Nanobody substitutions against a Collinsella DUF4176 protein

The target is a DUF4176 domain-containing protein from Collinsella, possibly a single domain of it: MIAKEDWLPVGSVVMVEGALRPLMVAGVMALDGKTNRYWDYVGVPYPEGRAGSDEGYFFDKGMVERLCQLGYLDDRGYAFQVFLEANTPAFERMRGEGRDADEGE

The starting nanobody, numbered sequentially rather than by an antibody scheme: QVQLVESGGGLVQAGGSLRLSCTASGRTSSIFFMAWFRQAPGKEREFLATVSWGDGSTYYMDSVKGRFTISRDKGKNTVYLQMDSLKPEDTAVYYCTAFATGDTLTAYWGQGTQVTVSS

Backbone model:
Amino acid sequence: MIAKEDWLPVGSVVMVEGALRPLMVAGVMALDGKTNRYWDYVGVPYPEGRAGSDEGYFFDKGMVERLCQLGYLDDRGYAFQVFLEANTPAFERMRGEGRDADEGE
Amino acid sequence: QVQLVESGGGLVQAGGSLRLSCTASGRTSSIFFMAWFRQAPGKEREFLATVSWGDGSTYYMDSVKGRFTISRDKGKNTVYLQMDSLKPEDTAVYYCTAFATGDTLTAYWGQGTQVTVSS
Repeated sequence: MIAKEDWLPVGSVVMVEGALRPLMVAGVMALDGKTNRYWDYVGVPYPEGRAGSDEGYFFDKGMVERLCQLGYLDDRGYAFQVFLEANTPAFERMRGEGRDADEGE
Repeated sequence: QVQLVESGGGLVQAGGSLRLSCTASGRTSSIFFMAWFRQAPGKEREFLATVSWGDGSTYYMDSVKGRFTISRDKGKNTVYLQMDSLKPEDTAVYYCTAFATGDTLTAYWGQGTQVTVSS
């Protein structure tokens, strides 16, 4: 059972708040270079995927409305999930510190 | 675009110590975390410890807490794993990993270094 606070594995398909189509999780702890903002996830449209240009749809765990399909997990995937949980506090500090640094500078 | 070179593996007697090093090169400015994993023959790959590249905060799995110490030297782009009180159960290939941010978190892996603990 995957709780909403848990990291979704890459390859998961979700419905996200405000999206017109399902998104496939393509990455985690993602940086949107256009806004210099960190997000929990970046996804691509399901089912066609990336259409050439490398545009992603960024979203946080709280924006996930429905899990359509859990991504593939084997022992390597589970080990990576443990790593993600271990580094979540540092990630949250980094994205909070980055916002503070931008505004203070 | 990050390359990792591991060193320090080898044969050591139980109760002994060993220090692993892993130096990153290439686009190292994007490194977010570095970590150590291991895999023993016939066993699943196991996450051991991680260090945040920014503030140096660390995290250890219970299996190694108190015996292993992860540290980093940002100036040398190097992460270390000091392994003390080694047991035969610690015998494994040890992998250094670097997790770099860009559009998404990307993992780079070293080739691994063998650690063998004899009884």

Every structure and change in binding described here is a prediction, not a measurement.

1. Problem: In the nanobody's CDR3, T101 grazes target M29 and Y38, while T104 rests on target G27 and hydrogen-bonds to the backbone of V28. What does T101→Q/T104→V do? Solution: Computed binding stays about level, so the starting sequence remains the working design. Q101 hydrogen-bonds to the target's M29 backbone and packs against Y38. V104 still covers G27 but has no hydroxyl to bond with V28. A gain at one position may cancel a loss at the other.

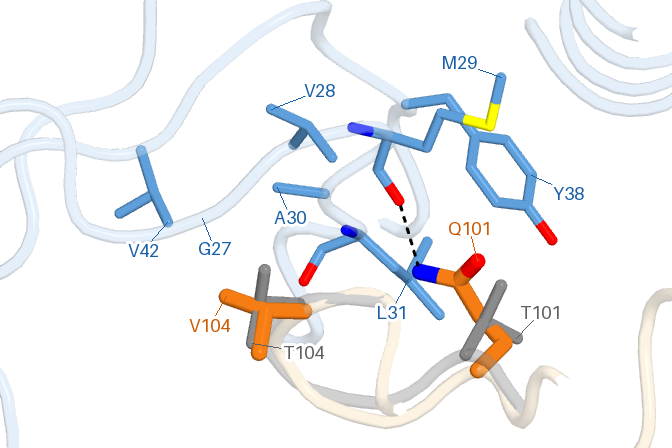
T101→Q/T104→V near target G27, V28, M29 and Y38, with old side chains in gray, new ones in orange and target residues in blue. Here and below, any dashes link polar atoms that lie close in one sampled model; the text counts only contacts that most of the models share.

2. Problem: CDR3 residue F99 lies against F80 and F83 on a target helix. How does F99→Y fare? Solution: Predicted affinity decreases sharply, and the variant is dropped. The model cannot place it reliably, so its contacts are unknown. Tyrosine adds only a hydroxyl, which may be costly to bury among nonpolar rings.

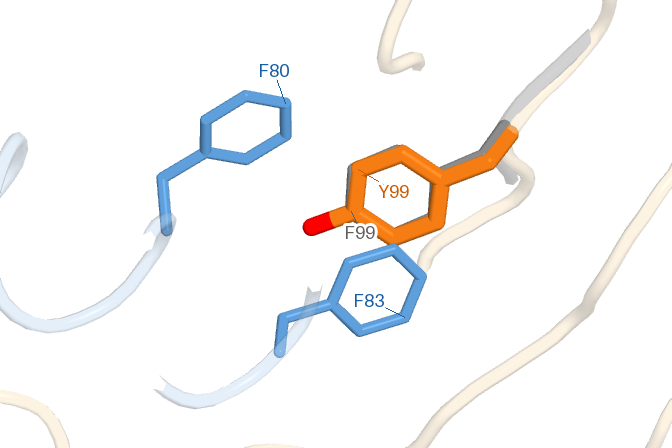
F99→Y beside target F80 and F83.

3. Problem: Near F99 and its aromatic partners, nanobody G102 only brushes target L31. What happens with F99→L/G102→L? Solution: The modelled interaction gets weaker, and the working design is unchanged. No dependable structure emerges. Leucine may cover target F80 and F83 less well than a flat ring, or the loop may need glycine's flexibility at 102; this variant cannot separate the two.

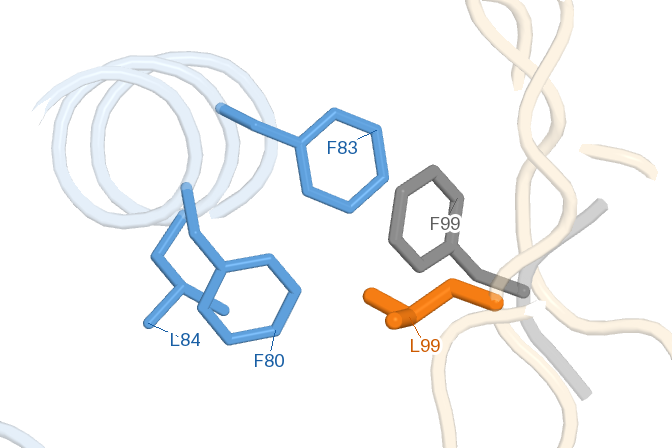
F99→L with target F80, F83 and L84.

4. Problem: S52 in CDR2 makes glancing contact with target A90. L105 in CDR3 pairs its backbone with target V28 and packs against V28 and M29. What is the effect of S52→G/L105→I? Solution: Computed binding goes down steeply, and neither substitution is kept. The binding geometry is uncertain. Isoleucine branches closer to the backbone and might fit poorly against the target strand, but glycine could also loosen CDR2.

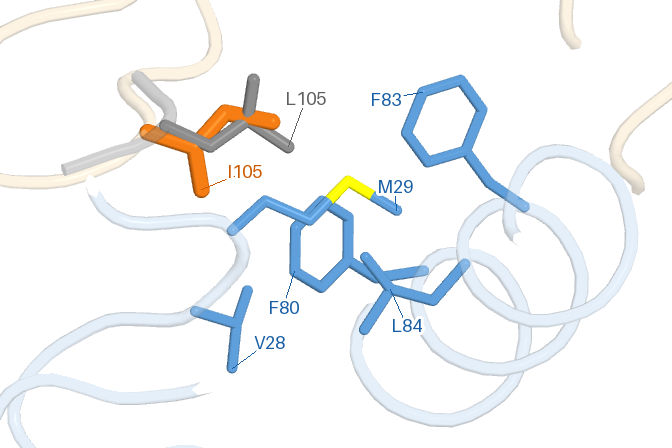
L105→I among target V28, M29, F80 and F83.

5. Problem: F33 in CDR1 touches target M29 as well as the helical residues F83, N87 and A90. What follows from F33→M? Solution: The substitution is computed to be strongly unfavorable and is set aside. There is no trustworthy placement to inspect. Methionine is hydrophobic too, but its flexible chain probably cannot fill this space as a broad, rigid ring does.

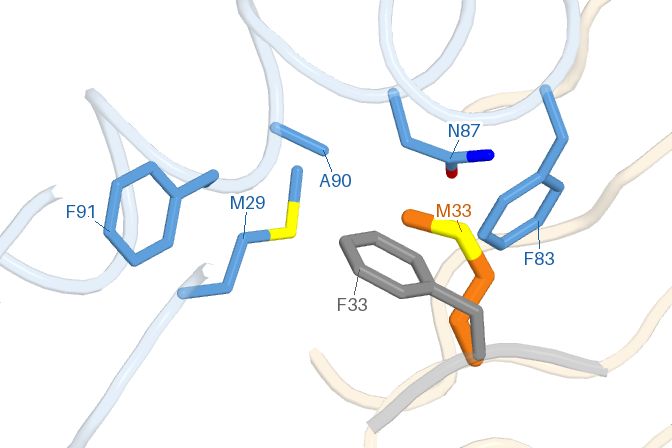
F33→M, laid onto the earlier design's pose, near target M29, F83, N87 and A90.

6. Problem: CDR1 residue F32 packs against target F91 and M94, and CDR3 residue D103 skims target A30, L31, V42 and F58. How does F32→V/D103→G compare? Solution: Predicted affinity increases, and this becomes the working design. V32 keeps only the M94 contact, while G103 forms a backbone-to-backbone hydrogen bond with target L31. Nanobody T101 also settles onto target Y38, though T104 eases off G27. Removing a charged side chain from a nonpolar patch plausibly lets the loop approach the strand, but neither substitution is tested alone.

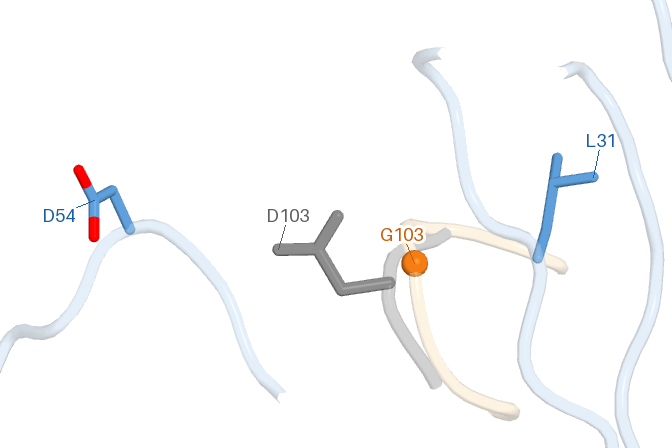
D103→G with target L31 and D54.

7. Problem: Nanobody G103 and L105 bond through their backbones to target L31 and V28, respectively, and L105 packs against V28, M29 and F80. What comes of G103→F/L105→W? Solution: The modelled interaction gets much weaker, so glycine and leucine stay. The prediction settles on no convincing arrangement. Either large ring could crowd a stretch that must lie close to the target for the backbones to pair.

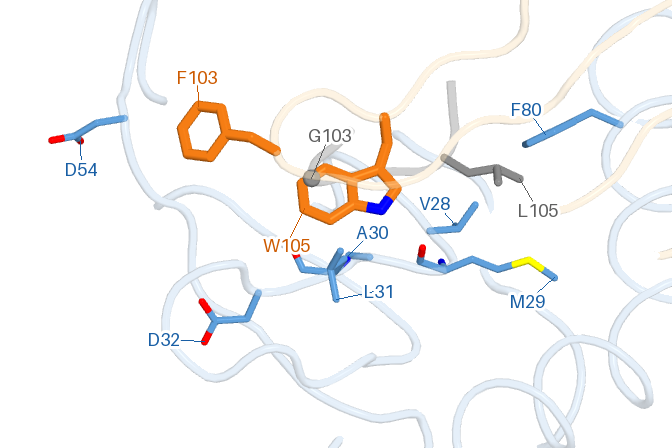
G103→F/L105→W, laid onto the earlier design's pose, near target V28, M29, L31 and F80.

8. Problem: Nanobody F99 still sits against target F80 and F83. What does F99→W do? Solution: Computed binding goes down, and F99 is retained. Tryptophan touches the same target residues, so the contacts alone do not explain the loss. Together with the tyrosine and leucine variants, it suggests a site suited to phenylalanine's particular size and wholly nonpolar ring.

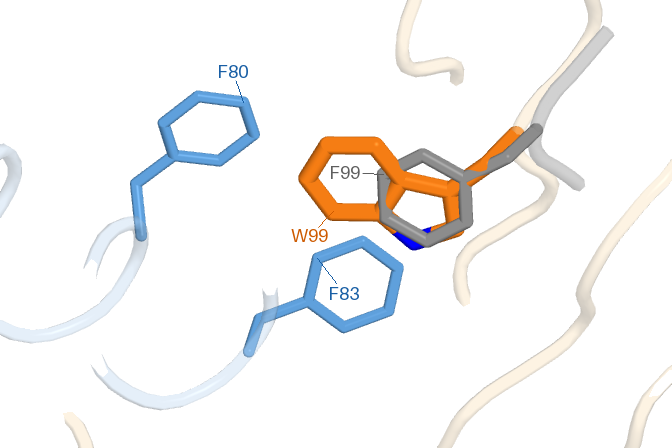
F99→W against target F80 and F83.

9. Problem: In the working design, T101 packs against target Y38. How does T101→Q fare alone? Solution: The modelled interaction gets stronger, and Q101 is carried forward. The longer side chain hydrogen-bonds to the target's M29 backbone and packs against L31 and Y38, while nanobody F33 gains contact with target M94. Glutamine's reach and amide group likely account for the gain. This hints that T104→V masked a benefit in variant 1, although positions 32 and 103 have also changed since then.

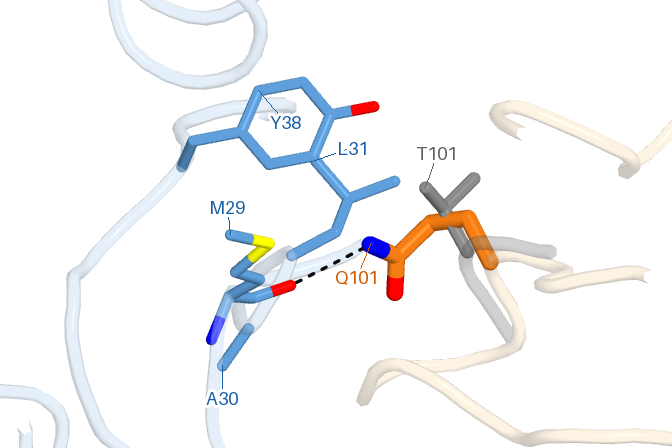
T101→Q with target M29, A30, L31 and Y38.

10. Problem: Nanobody F33 now touches target M29, F83, N87, A90 and M94, and S57 in CDR2 hydrogen-bonds to target R93. What happens with F33→D/S57→T? Solution: Predicted affinity decreases greatly, and the pair is discarded. The complex cannot be modelled with confidence. Swapping a ring for a small, charged group on a mostly nonpolar surface is the likelier cause, though threonine may contribute.

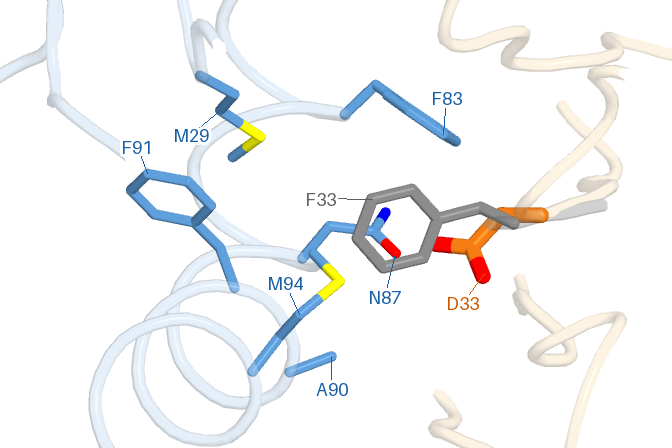
F33→D among target M29, F83, N87, A90 and M94.

11. Problem: Nanobody S52 lies at the edge of contact with target A90 and R93. What is the effect of S52→Q? Solution: Computed binding is essentially unchanged, and serine stays. Q52 hydrogen-bonds to R93 and packs against target M94, yet these contacts bring no clear return. Perhaps the cost of ordering a flexible side chain and stripping its water offsets them.

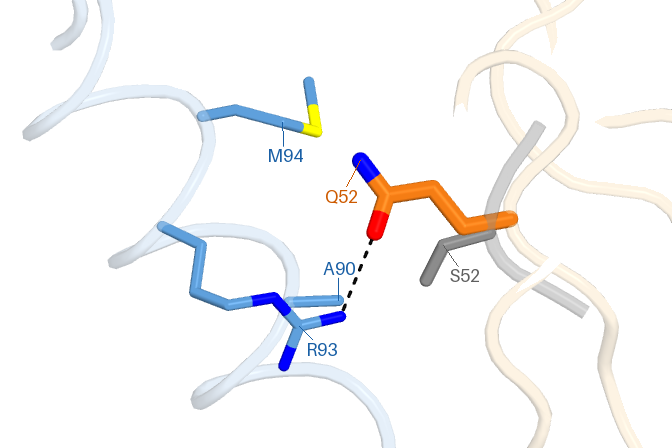
S52→Q near target A90, R93 and M94.

12. Problem: Nanobody F33 spans the surface from target M29 to M94, and S57 bonds to target R93. How does F33→S/S57→R compare? Solution: The pair is computed to be highly unfavorable, leaving the working design as it is. Where this variant would sit is unclear. Serine would leave most of the ring's space empty, and arginine could repel R93; either might be enough.

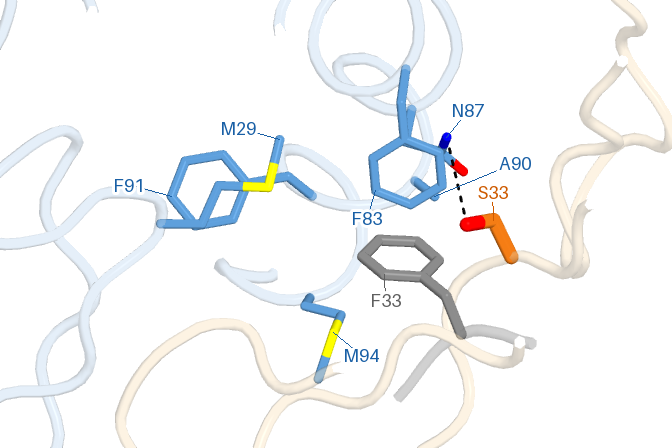
F33→S with target M29, F83, N87, A90 and M94.

13. Problem: Nanobody V32 touches target M94, while T50 in CDR2 packs against and hydrogen-bonds to target N87. What follows from V32→L/T50→S? Solution: Computed binding goes up, and both substitutions enter the working design. L32 stays on M94, and S50 keeps the N87 bond while contacting target F83. Elsewhere, nanobody L105 gains packing on target V28, while F37 and Q101 lose it on target F83 and Y38, respectively. Leucine's extra reach or serine's smaller size may improve the fit, but these mixed shifts point to no single cause.

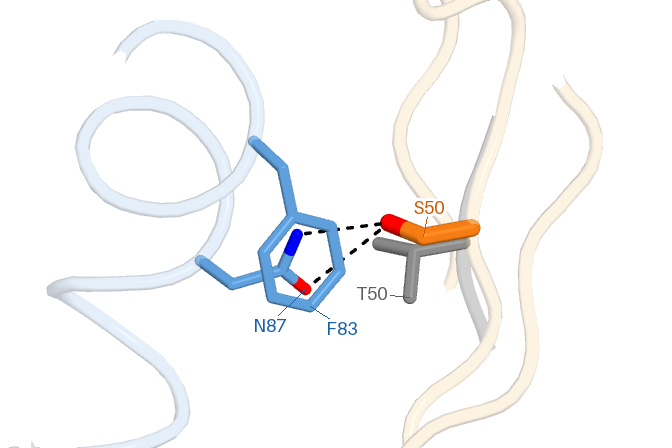
T50→S beside target F83 and N87.

14. Problem: Y59 in CDR2 rests on target A86, and nanobody T104 touches target G27 and bonds to the V28 backbone. What does Y59→V/T104→K do? Solution: Predicted affinity decreases, so neither is adopted. V59 still meets A86, and K104 packs against target G27 and V42, but the V28 hydrogen bond disappears, as it did with valine. Framework R45 also comes near the like-charged target R76. The missing bond is a plausible cause, though that repulsion or the smaller residue at 59 could share responsibility.

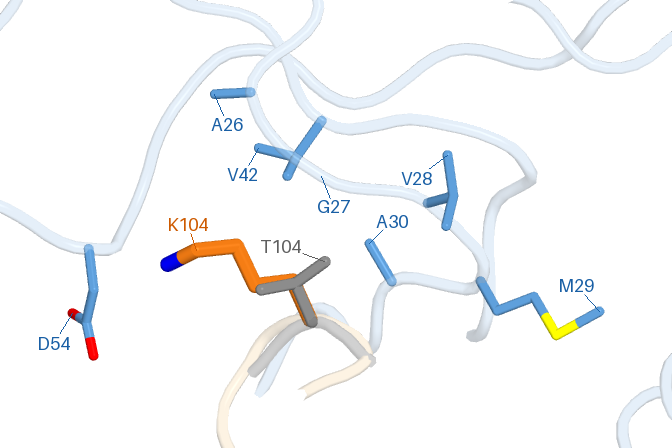
T104→K near target G27, V28 and V42.

15. Problem: Nanobody F99 retains its contacts with target F80 and F83. How does F99→Y fare in the current working design? Solution: The modelled interaction gets weaker, less severely than in variant 2, and phenylalanine stays. This time tyrosine can be placed, and it packs against the same rings. Its hydroxyl finds no evident hydrogen-bond partner on the target, consistent with a site that prefers an unmodified phenyl ring.

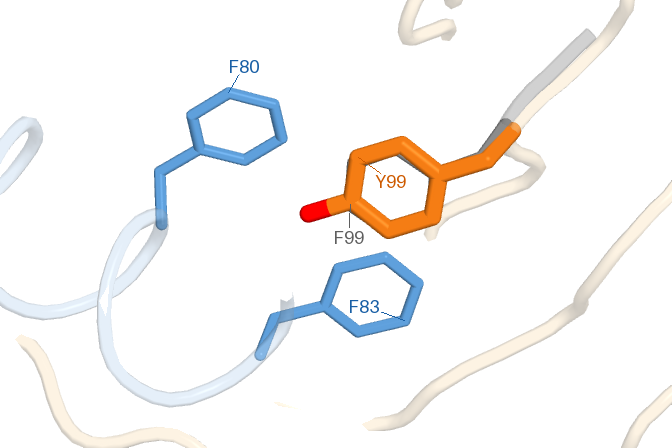
F99→Y with target F80 and F83.

16. Problem: Nanobody F33 contacts target M29, F83, N87, A90 and M94. What happens with F33→V? Solution: Computed binding goes down sharply, and the substitution is rejected. The model offers no reliable view of the complex. Valine, like methionine, is nonpolar, so hydrophobicity alone seems insufficient. All the replacements tried here lack the broad ring that probably bridges these target residues.

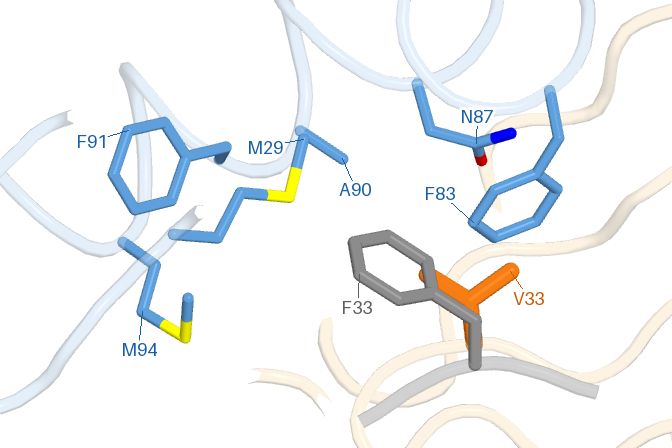
F33→V among target M29, F83, N87, A90 and M94.

The best design overall is variant 13, which carries F32→L/T50→S/T101→Q/D103→G relative to the start. Its modelled interface is confident, and its predicted binding is far stronger than the starting nanobody's.

Its sequence: QVQLVESGGGLVQAGGSLRLSCTASGRTSSILFMAWFRQAPGKEREFLASVSWGDGSTYYMDSVKGRFTISRDKGKNTVYLQMDSLKPEDTAVYYCTAFAQGGTLTAYWGQGTQVTVSS

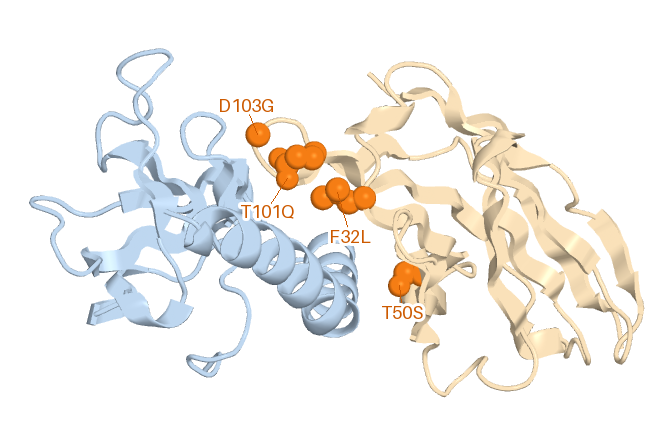
The final complex, with the target in pale blue, the nanobody in pale orange and side chains that differ from the start as orange spheres.

The predictions favor a binder that covers the target's nonpolar helical face while pairing with the stretch from G27 to L31. On the helical side, they favor phenylalanine at nanobody position 33, between target M29, F83 and their neighbors, and at 99, against F80 and F83. Leucine at 32 on target M94 and a small hydroxyl residue at 50, bonded to N87, belong to the best combination, though their separate effects are unknown. Framework F37, F47 and M61 add nonpolar cover, and Y59 rests on target A86. Nanobody D55 and S57 meet target R93 with a salt bridge and a hydrogen bond.

Along the strand, the predictions favor a CDR3 that bonds to the target's backbone: glutamine at 101 reaching M29, glycine at 103 pairing with L31, and threonine at 104 and leucine at 105 both engaging V28. They disfavor smaller or nonaromatic residues at 33 and even close aromatic relatives at 99. With less certainty, because the substitutions came in pairs, they also argue against bulky rings at 103 and 105 and against losing the hydroxyl at 104. Extra contacts, such as glutamine makes at 52, do not by themselves improve predicted binding.